The target is the molybdopterin synthase sulfur carrier subunit from Planctomycetota: MSDVRNIVRVQLFAAARDIAGREVVELEIVRPTEIATLRKQLLEMVPGLQPLANALLWAVNNEYVRDDRVVGPSDAVACFPPVSGG

The starting binder is a nanobody, numbered sequentially along its chain: QVQLQESGGGLVQPGGSLRLSCAASGFTVSNTIVGWFRQAPGKEREFVAASLDVGDWTNYADSVKGRFTISTDNAKNTVYLQMNSLNSGDTAVYYCAAAKGVILYYDGPGSYDYWGQGTQVTVSS

All structures and effects on binding here are a model's predictions, not measured results.

Problem: Do the binder mutations Tyr105 to Leu and Tyr106 to Ile make the binder–target association less stable?

Solution: Yes, the predicted association is less stable, so the starting design remains the running best. These CDR3 tyrosines lie along the target's tail, from Pro82 to Gly85. Leu105 reaches only Ser84, and Ile106 keeps just a backbone hydrogen bond to Val83. Smaller aliphatic side chains seem to cover this stretch less well, though neither mutation is isolated.

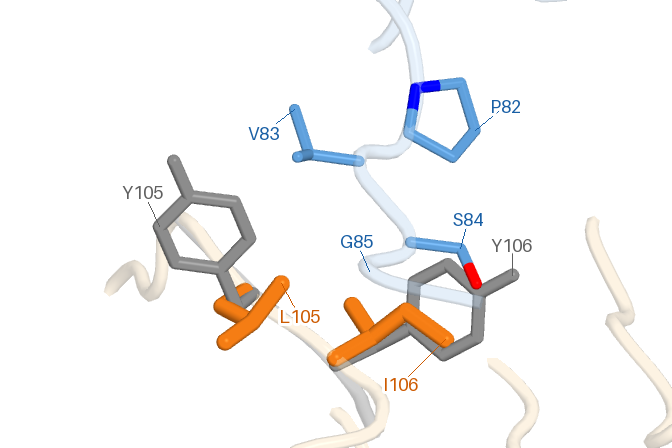
Tyr105 to Leu and Tyr106 to Ile beside target Pro82 to Gly85, with old side chains gray, new ones orange and target residues blue. Dashes in these pictures mark polar contacts in a single prediction; the text goes by what most predictions agree on, which may be fewer bonds.

Problem: Does the variant with Val102 to Thr and Tyr106 to Asn weaken or strengthen the association?

Solution: It greatly weakens the predicted association and is dropped. The model cannot place this binder reliably. Val102 had rested against the target's Asn62, Tyr64 and Phe80, and Tyr106 against Pro82 to Ser84. Both replacements are more polar, so lost hydrophobic contact at either site could be responsible.

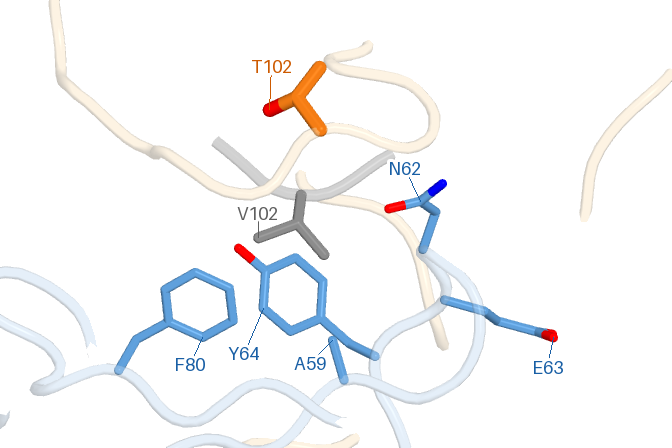
Val102 to Thr, with target Ala59, Asn62, Glu63, Tyr64 and Phe80.

Problem: Does the Trp57 to Tyr variant bind the target more tightly than the running best?

Solution: No; predicted binding is weaker, and Trp57 stays. Either ring at this CDR2 position touches the target's Pro82. Prolines stack well on aromatic faces, and tryptophan's broader face may be the better partner.

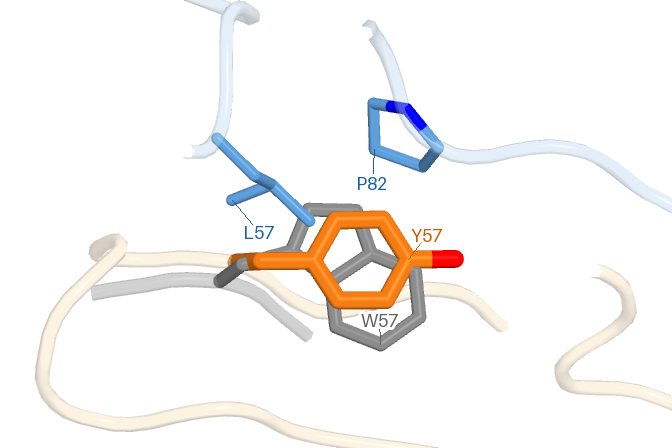
Trp57 to Tyr, with target Leu57 and Pro82.

Problem: Does Ile33 to Leu make the association less stable?

Solution: No, predicted stability is about the same, and Ile33 is kept. Both isomers lean on the target's Tyr64 from CDR1, suggesting that this contact tolerates a change in branching.

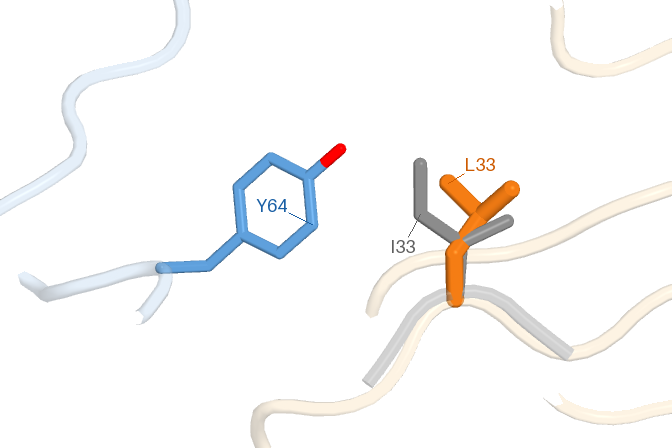
Ile33 to Leu, with target Tyr64.

Problem: Does combining Ile33 to Leu with Gly101 to Pro weaken or strengthen the association?

Solution: It weakens it severely in the model, leaving no trustworthy pose, and is discarded. Leu33 alone made little difference, which points to Pro101. Gly101 only grazes the target's Asn62 and Tyr64, but its flexibility may let CDR3 take a shape that proline's ring forbids.

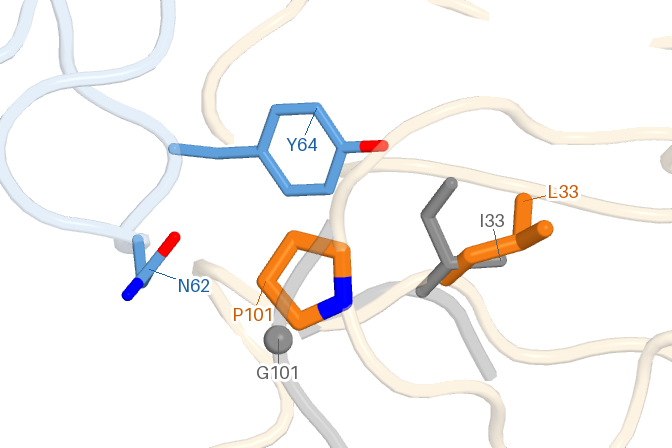
Gly101 to Pro and Ile33 to Leu, with target Asn62 and Tyr64.

Problem: With Asn31 to Tyr and Asp107 to Gly, does the binder hold the target more tightly than the running best?

Solution: Yes, it is predicted to bind more tightly and becomes the running best. Position 31 gives up a hydrogen bond to the target's Glu63 and only brushes Tyr64 and Arg66. Position 107 trades aspartate's hydrogen bonds with target Ser84 and Gly85 for a backbone-to-backbone bond with Ser84.

Binder Tyr105 loses Ser84, but Trp57 gains target Leu57, while Leu104 gains Phe80 and a backbone bond to Val83. Glycine may let CDR3 settle closer, although the trial cannot divide the credit.

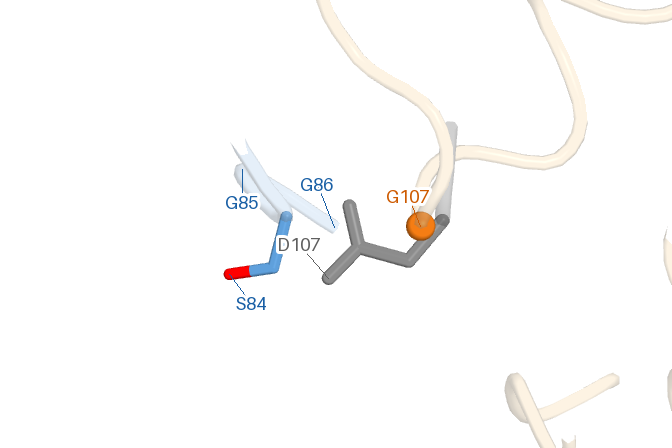
Asp107 to Gly, with target Ser84, Gly85 and Gly86.

Problem: Do Gly108 to Pro and Asp113 to Ala make the association less stable?

Solution: No, the modelled association becomes more stable, and both mutations are carried forward. Gly108 hardly meets the target's tail, whereas Pro108 rests on its Gly85 and may also stiffen CDR3. Position 113 makes no lasting target contact before or after, but an indirect contribution remains possible.

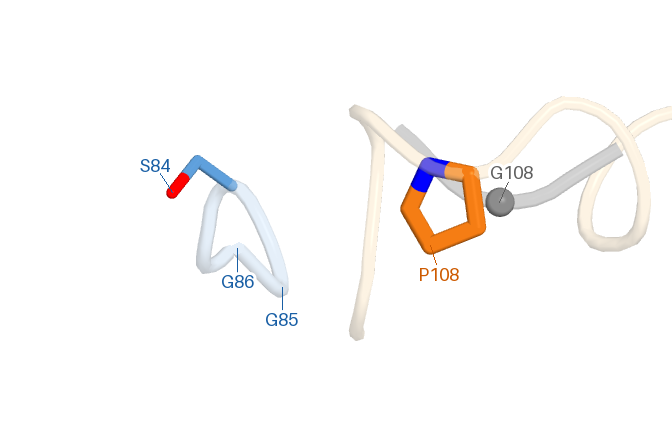
Gly108 to Pro, with target Ser84, Gly85 and Gly86.

Problem: Does the variant with Ile103 to Val and Tyr105 to Ile weaken or strengthen the association?

Solution: It is predicted to do neither, so the running best stands. Position 103 still hydrogen-bonds to the target's Tyr64 through its backbone, which valine can do equally well. Ile105 keeps target Val83 but loses Gly85, suggesting that a ring is not essential there.

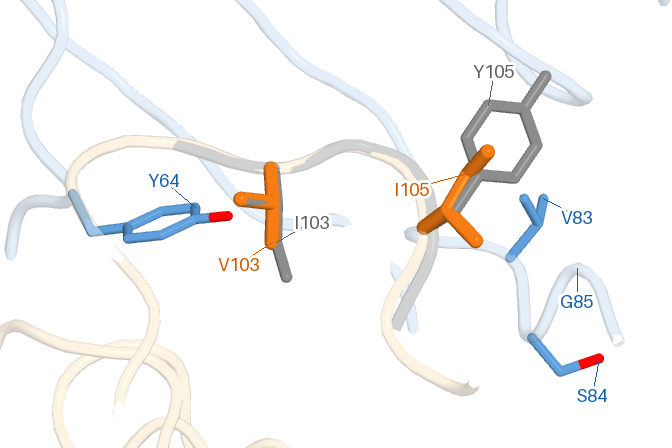
Tyr105 to Ile and Ile103 to Val, with target Tyr64 and Val83 to Gly85.

Problem: Does the variant with Val54 to Ala and Leu104 to Phe bind more tightly than the running best?

Solution: No, predicted binding is essentially unchanged, and neither mutation is kept. In CDR2, Ala54 loses the target's Tyr64 and Val65, retaining Arg66. Phe104 adds target Phe13 to its Phe80 contact. Binder Tyr31 also settles against Arg66, and Asp53 forms a salt bridge with it. Gains and losses may cancel.

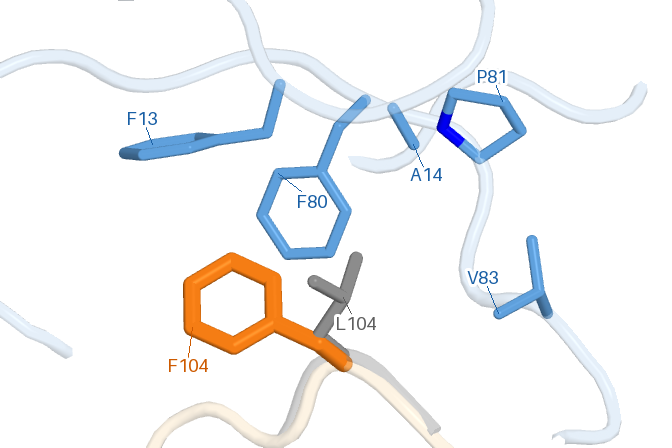
Leu104 to Phe, with target Phe13, Phe80 and Val83.

Problem: Do Tyr31 to Asp and Tyr106 to Asn make the association less stable?

Solution: Yes, it is predicted to be far less stable, with no dependable pose, and the variant is dropped. In the running best, Tyr31 now hydrogen-bonds to the target's Arg66, and Tyr106 covers Pro82 to Ser84. Both trials containing Asn106 lose their pose, which implicates the missing ring without clearing Asp31.

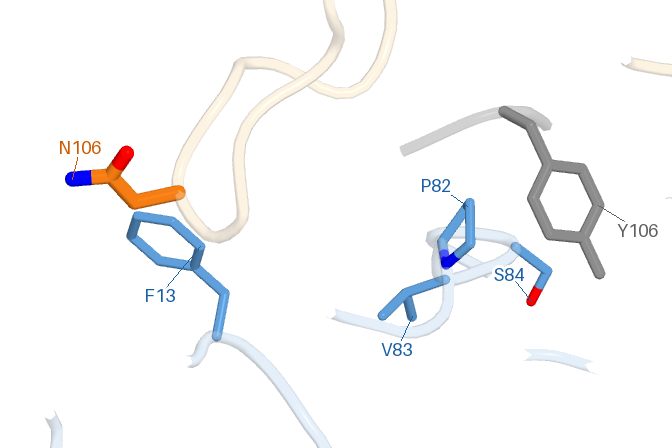
Tyr106 to Asn, laid onto the earlier design's pose, with target Phe13 and Pro82 to Ser84.

Problem: Does the variant with Tyr31 to Ile and Val102 to Arg weaken or strengthen the association?

Solution: It sharply weakens the computed association and is set aside. Ile31 loses the hydrogen bond to the target's Arg66 and merely skims Tyr64. Arg102 reaches further than valine, to target Phe13 and Ala59, and bonds to Asn62 through its backbone. Burying a charge among these largely nonpolar residues may cost more than the extra contact returns, though Ile31 could share the blame.

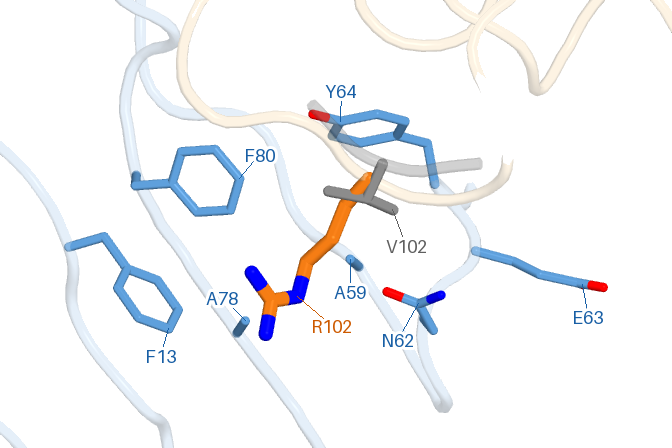
Val102 to Arg, with target Phe13, Ala59, Asn62, Tyr64 and Phe80.

Problem: Does the variant with Tyr31 to Ser and Pro108 to Arg bind more tightly than the running best?

Solution: No; binding is expected to be weaker, so the running best stays. Ser31 loses the bond to the target's Arg66. Arg108 keeps the contact with target Gly85 and adds a hydrogen bond to its backbone, while binder Asp53 pairs with Arg66 and Val102 bonds to Asn62. These gains apparently fail to offset losing tyrosine's reach, proline's rigidity, or both.

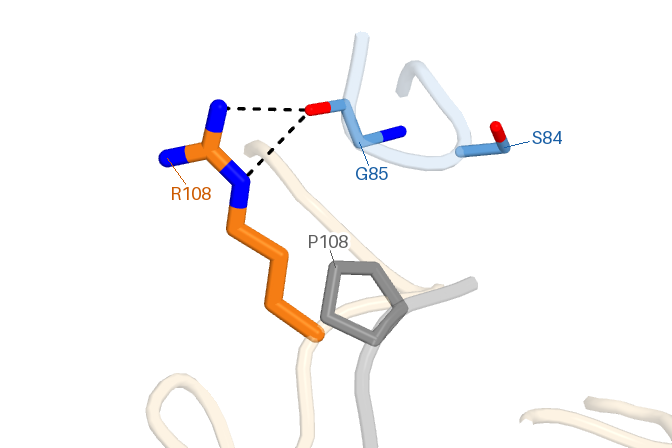
Pro108 to Arg, with target Ser84 and Gly85.

Problem: Do Asp56 to Val and Tyr105 to Phe make the association less stable?

Solution: Yes, predicted stability falls steeply, and both are discarded. Phe105 retains the target's Val83 and Gly85, and position 56 has no persistent target contact either way. Binder Val54 loses target Tyr64, while Val102 gains a backbone bond to Asn62. The contacts do not explain so large a fall. Since Ile105 was tolerated without a hydroxyl, Val56 disturbing CDR2 is one possibility.

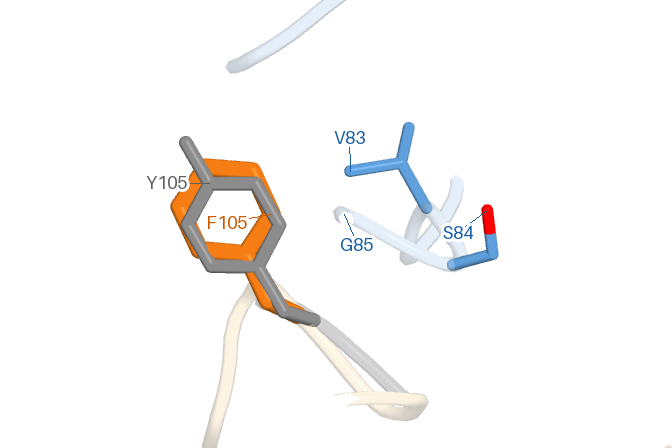
Tyr105 to Phe, with target Val83, Ser84 and Gly85.

Problem: Does the variant with Tyr31 to Thr and Val54 to Leu weaken or strengthen the association?

Solution: It weakens the predicted association and is not kept. Leu54 meets the same target residues as valine, Tyr64 to Arg66. Thr31 loses the hydrogen bond to Arg66 and scarcely reaches Tyr64. That loss is the more visible cause, but leucine's added bulk may also matter.

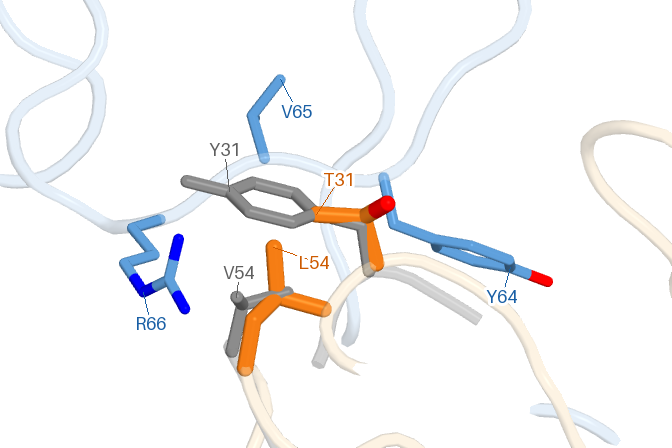
Val54 to Leu and Tyr31 to Thr, with target Tyr64, Val65 and Arg66.

Problem: Does the Leu52 to Val variant bind more tightly than the running best?

Solution: Yes, it binds more tightly in the model and becomes the running best. Val52, in CDR2, keeps the contacts with target Leu57 and Tyr64. Binder Tyr31 now lies against target Glu63, and Val102 makes a backbone hydrogen bond to Asn62. The shorter side chain may let the neighbouring loops seat more snugly.

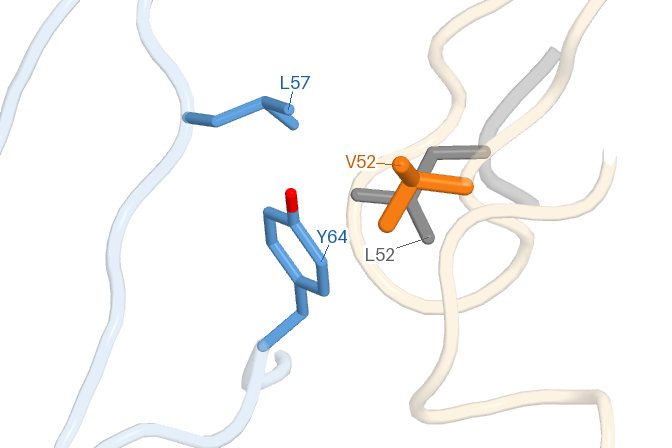
Leu52 to Val, with target Leu57 and Tyr64.

Problem: Do Ile33 to Val and Val52 to Leu make the association less stable?

Solution: Yes, the modelled association is much less stable, so Ile33 and Val52 remain. Both positions still touch the target's Tyr64, and Leu52 still meets Leu57, but binder Tyr31 loses Glu63. Restoring leucine undoes the previous gain, and the shorter Val33 may add to the loss by covering Tyr64 less fully.

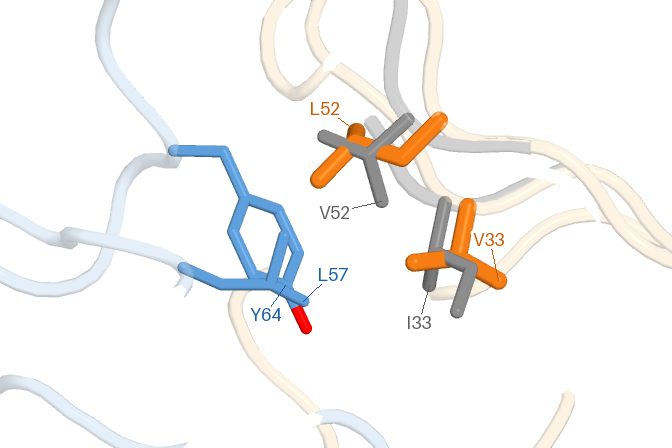
Val52 to Leu and Ile33 to Val, with target Leu57 and Tyr64.

Problem: Does the variant with Tyr31 to Ser and Gly55 to Asp weaken or strengthen the association?

Solution: It is predicted to weaken it greatly and is dropped. Ser31 still touches the target's Glu63 and adds a backbone bond to Tyr64. Gly55 had only grazed target Leu57, but Asp55 puts a negative charge near target Asp67. Repulsion is a plausible cause, perhaps compounded by losing glycine's flexibility or tyrosine's ring.

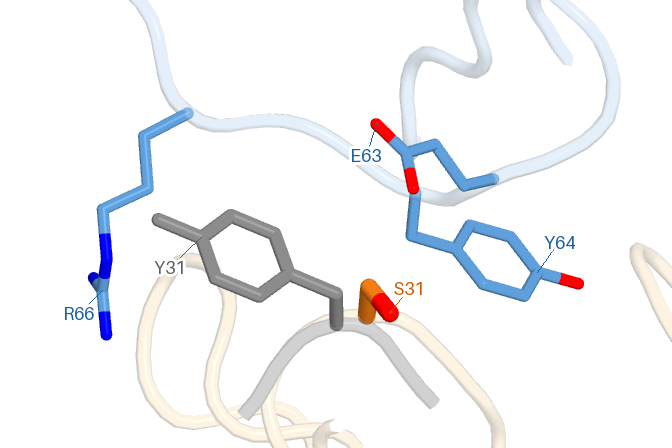
Tyr31 to Ser, with target Glu63, Tyr64 and Arg66.

Problem: Does the Val102 to Leu variant bind more tightly than the running best?

Solution: No; computed binding is weaker, and Val102 stays. Leucine touches the same target residues, Ala59, Asn62 to Tyr64 and Phe80, but loses the backbone hydrogen bond to Asn62. Binder Tyr31 also leaves Glu63, and Leu104 loses its side-chain contact with Val83. The larger residue probably props the loop out of place.

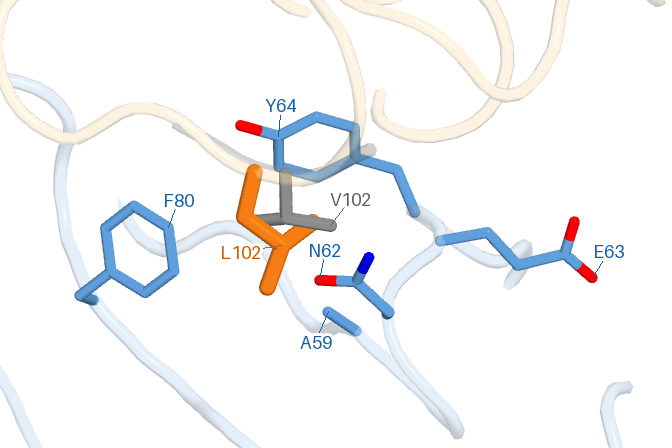
Val102 to Leu, with target Ala59, Asn62, Glu63, Tyr64 and Phe80.

Problem: Does Leu104 to Trp make the association less stable?

Solution: Yes, the predicted association is less stable, and Leu104 is retained. Tryptophan keeps the target's Phe80 and the backbone bond to Val83, but trades close contact with Val83 for Phe13. Phenylalanine also reached Phe13 in a variant that made no net gain, so that contact seems to offer little, and tryptophan may be too bulky.

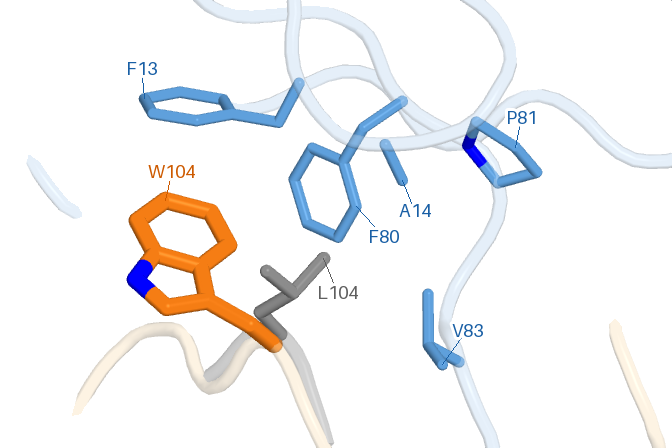
Leu104 to Trp, with target Phe13, Phe80 and Val83.

The best design overall carries Asn31 to Tyr, Leu52 to Val, Asp107 to Gly, Gly108 to Pro and Asp113 to Ala. It is predicted to bind far better than the starting design, with a confidently modelled interface.

Its sequence is: QVQLQESGGGLVQPGGSLRLSCAASGFTVSYTIVGWFRQAPGKEREFVAASVDVGDWTNYADSVKGRFTISTDNAKNTVYLQMNSLNSGDTAVYYCAAAKGVILYYGPPGSYAYWGQGTQVTVSS

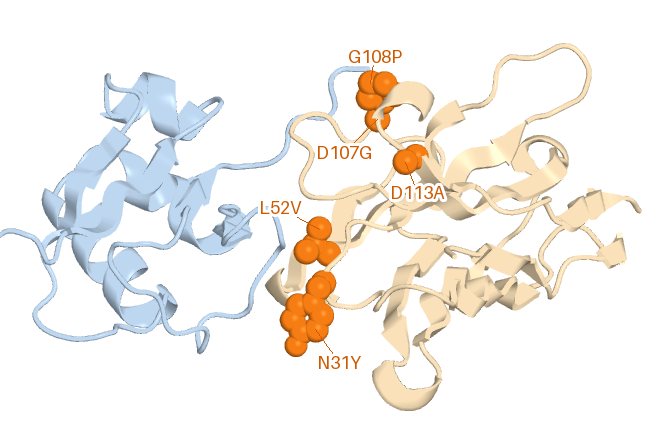
The final complex, with the target pale blue, the binder pale orange and side chains that differ from the start as orange spheres.

Around the target's Tyr64 and Phe80, the predictions favor closely fitted nonpolar binder residues: valine at 52 and 102, isoleucine or leucine at 33, valine at 54 and leucine at 104. Tyrosine is preferred at 31, beside target Glu63, though it was only changed alongside other mutations.

Along the target's tail, they favor broad aromatic rings at binder positions 57 and 106 against Pro82, followed by Gly107 and Pro108 at Ser84 and Gly85. Backbone hydrogen bonds from binder positions 102, 103, 104, 106 and 107 tie CDR3 to the target, while the side chains at 103 and 105 appear more forgiving.

The predictions disfavor extra bulk at 52 and 102, tryptophan at 104 and proline at 101. On the evidence of paired mutations, they also argue against polar or charged residues at 102, asparagine at 106 and a negative charge at 55 near the target's Asp67.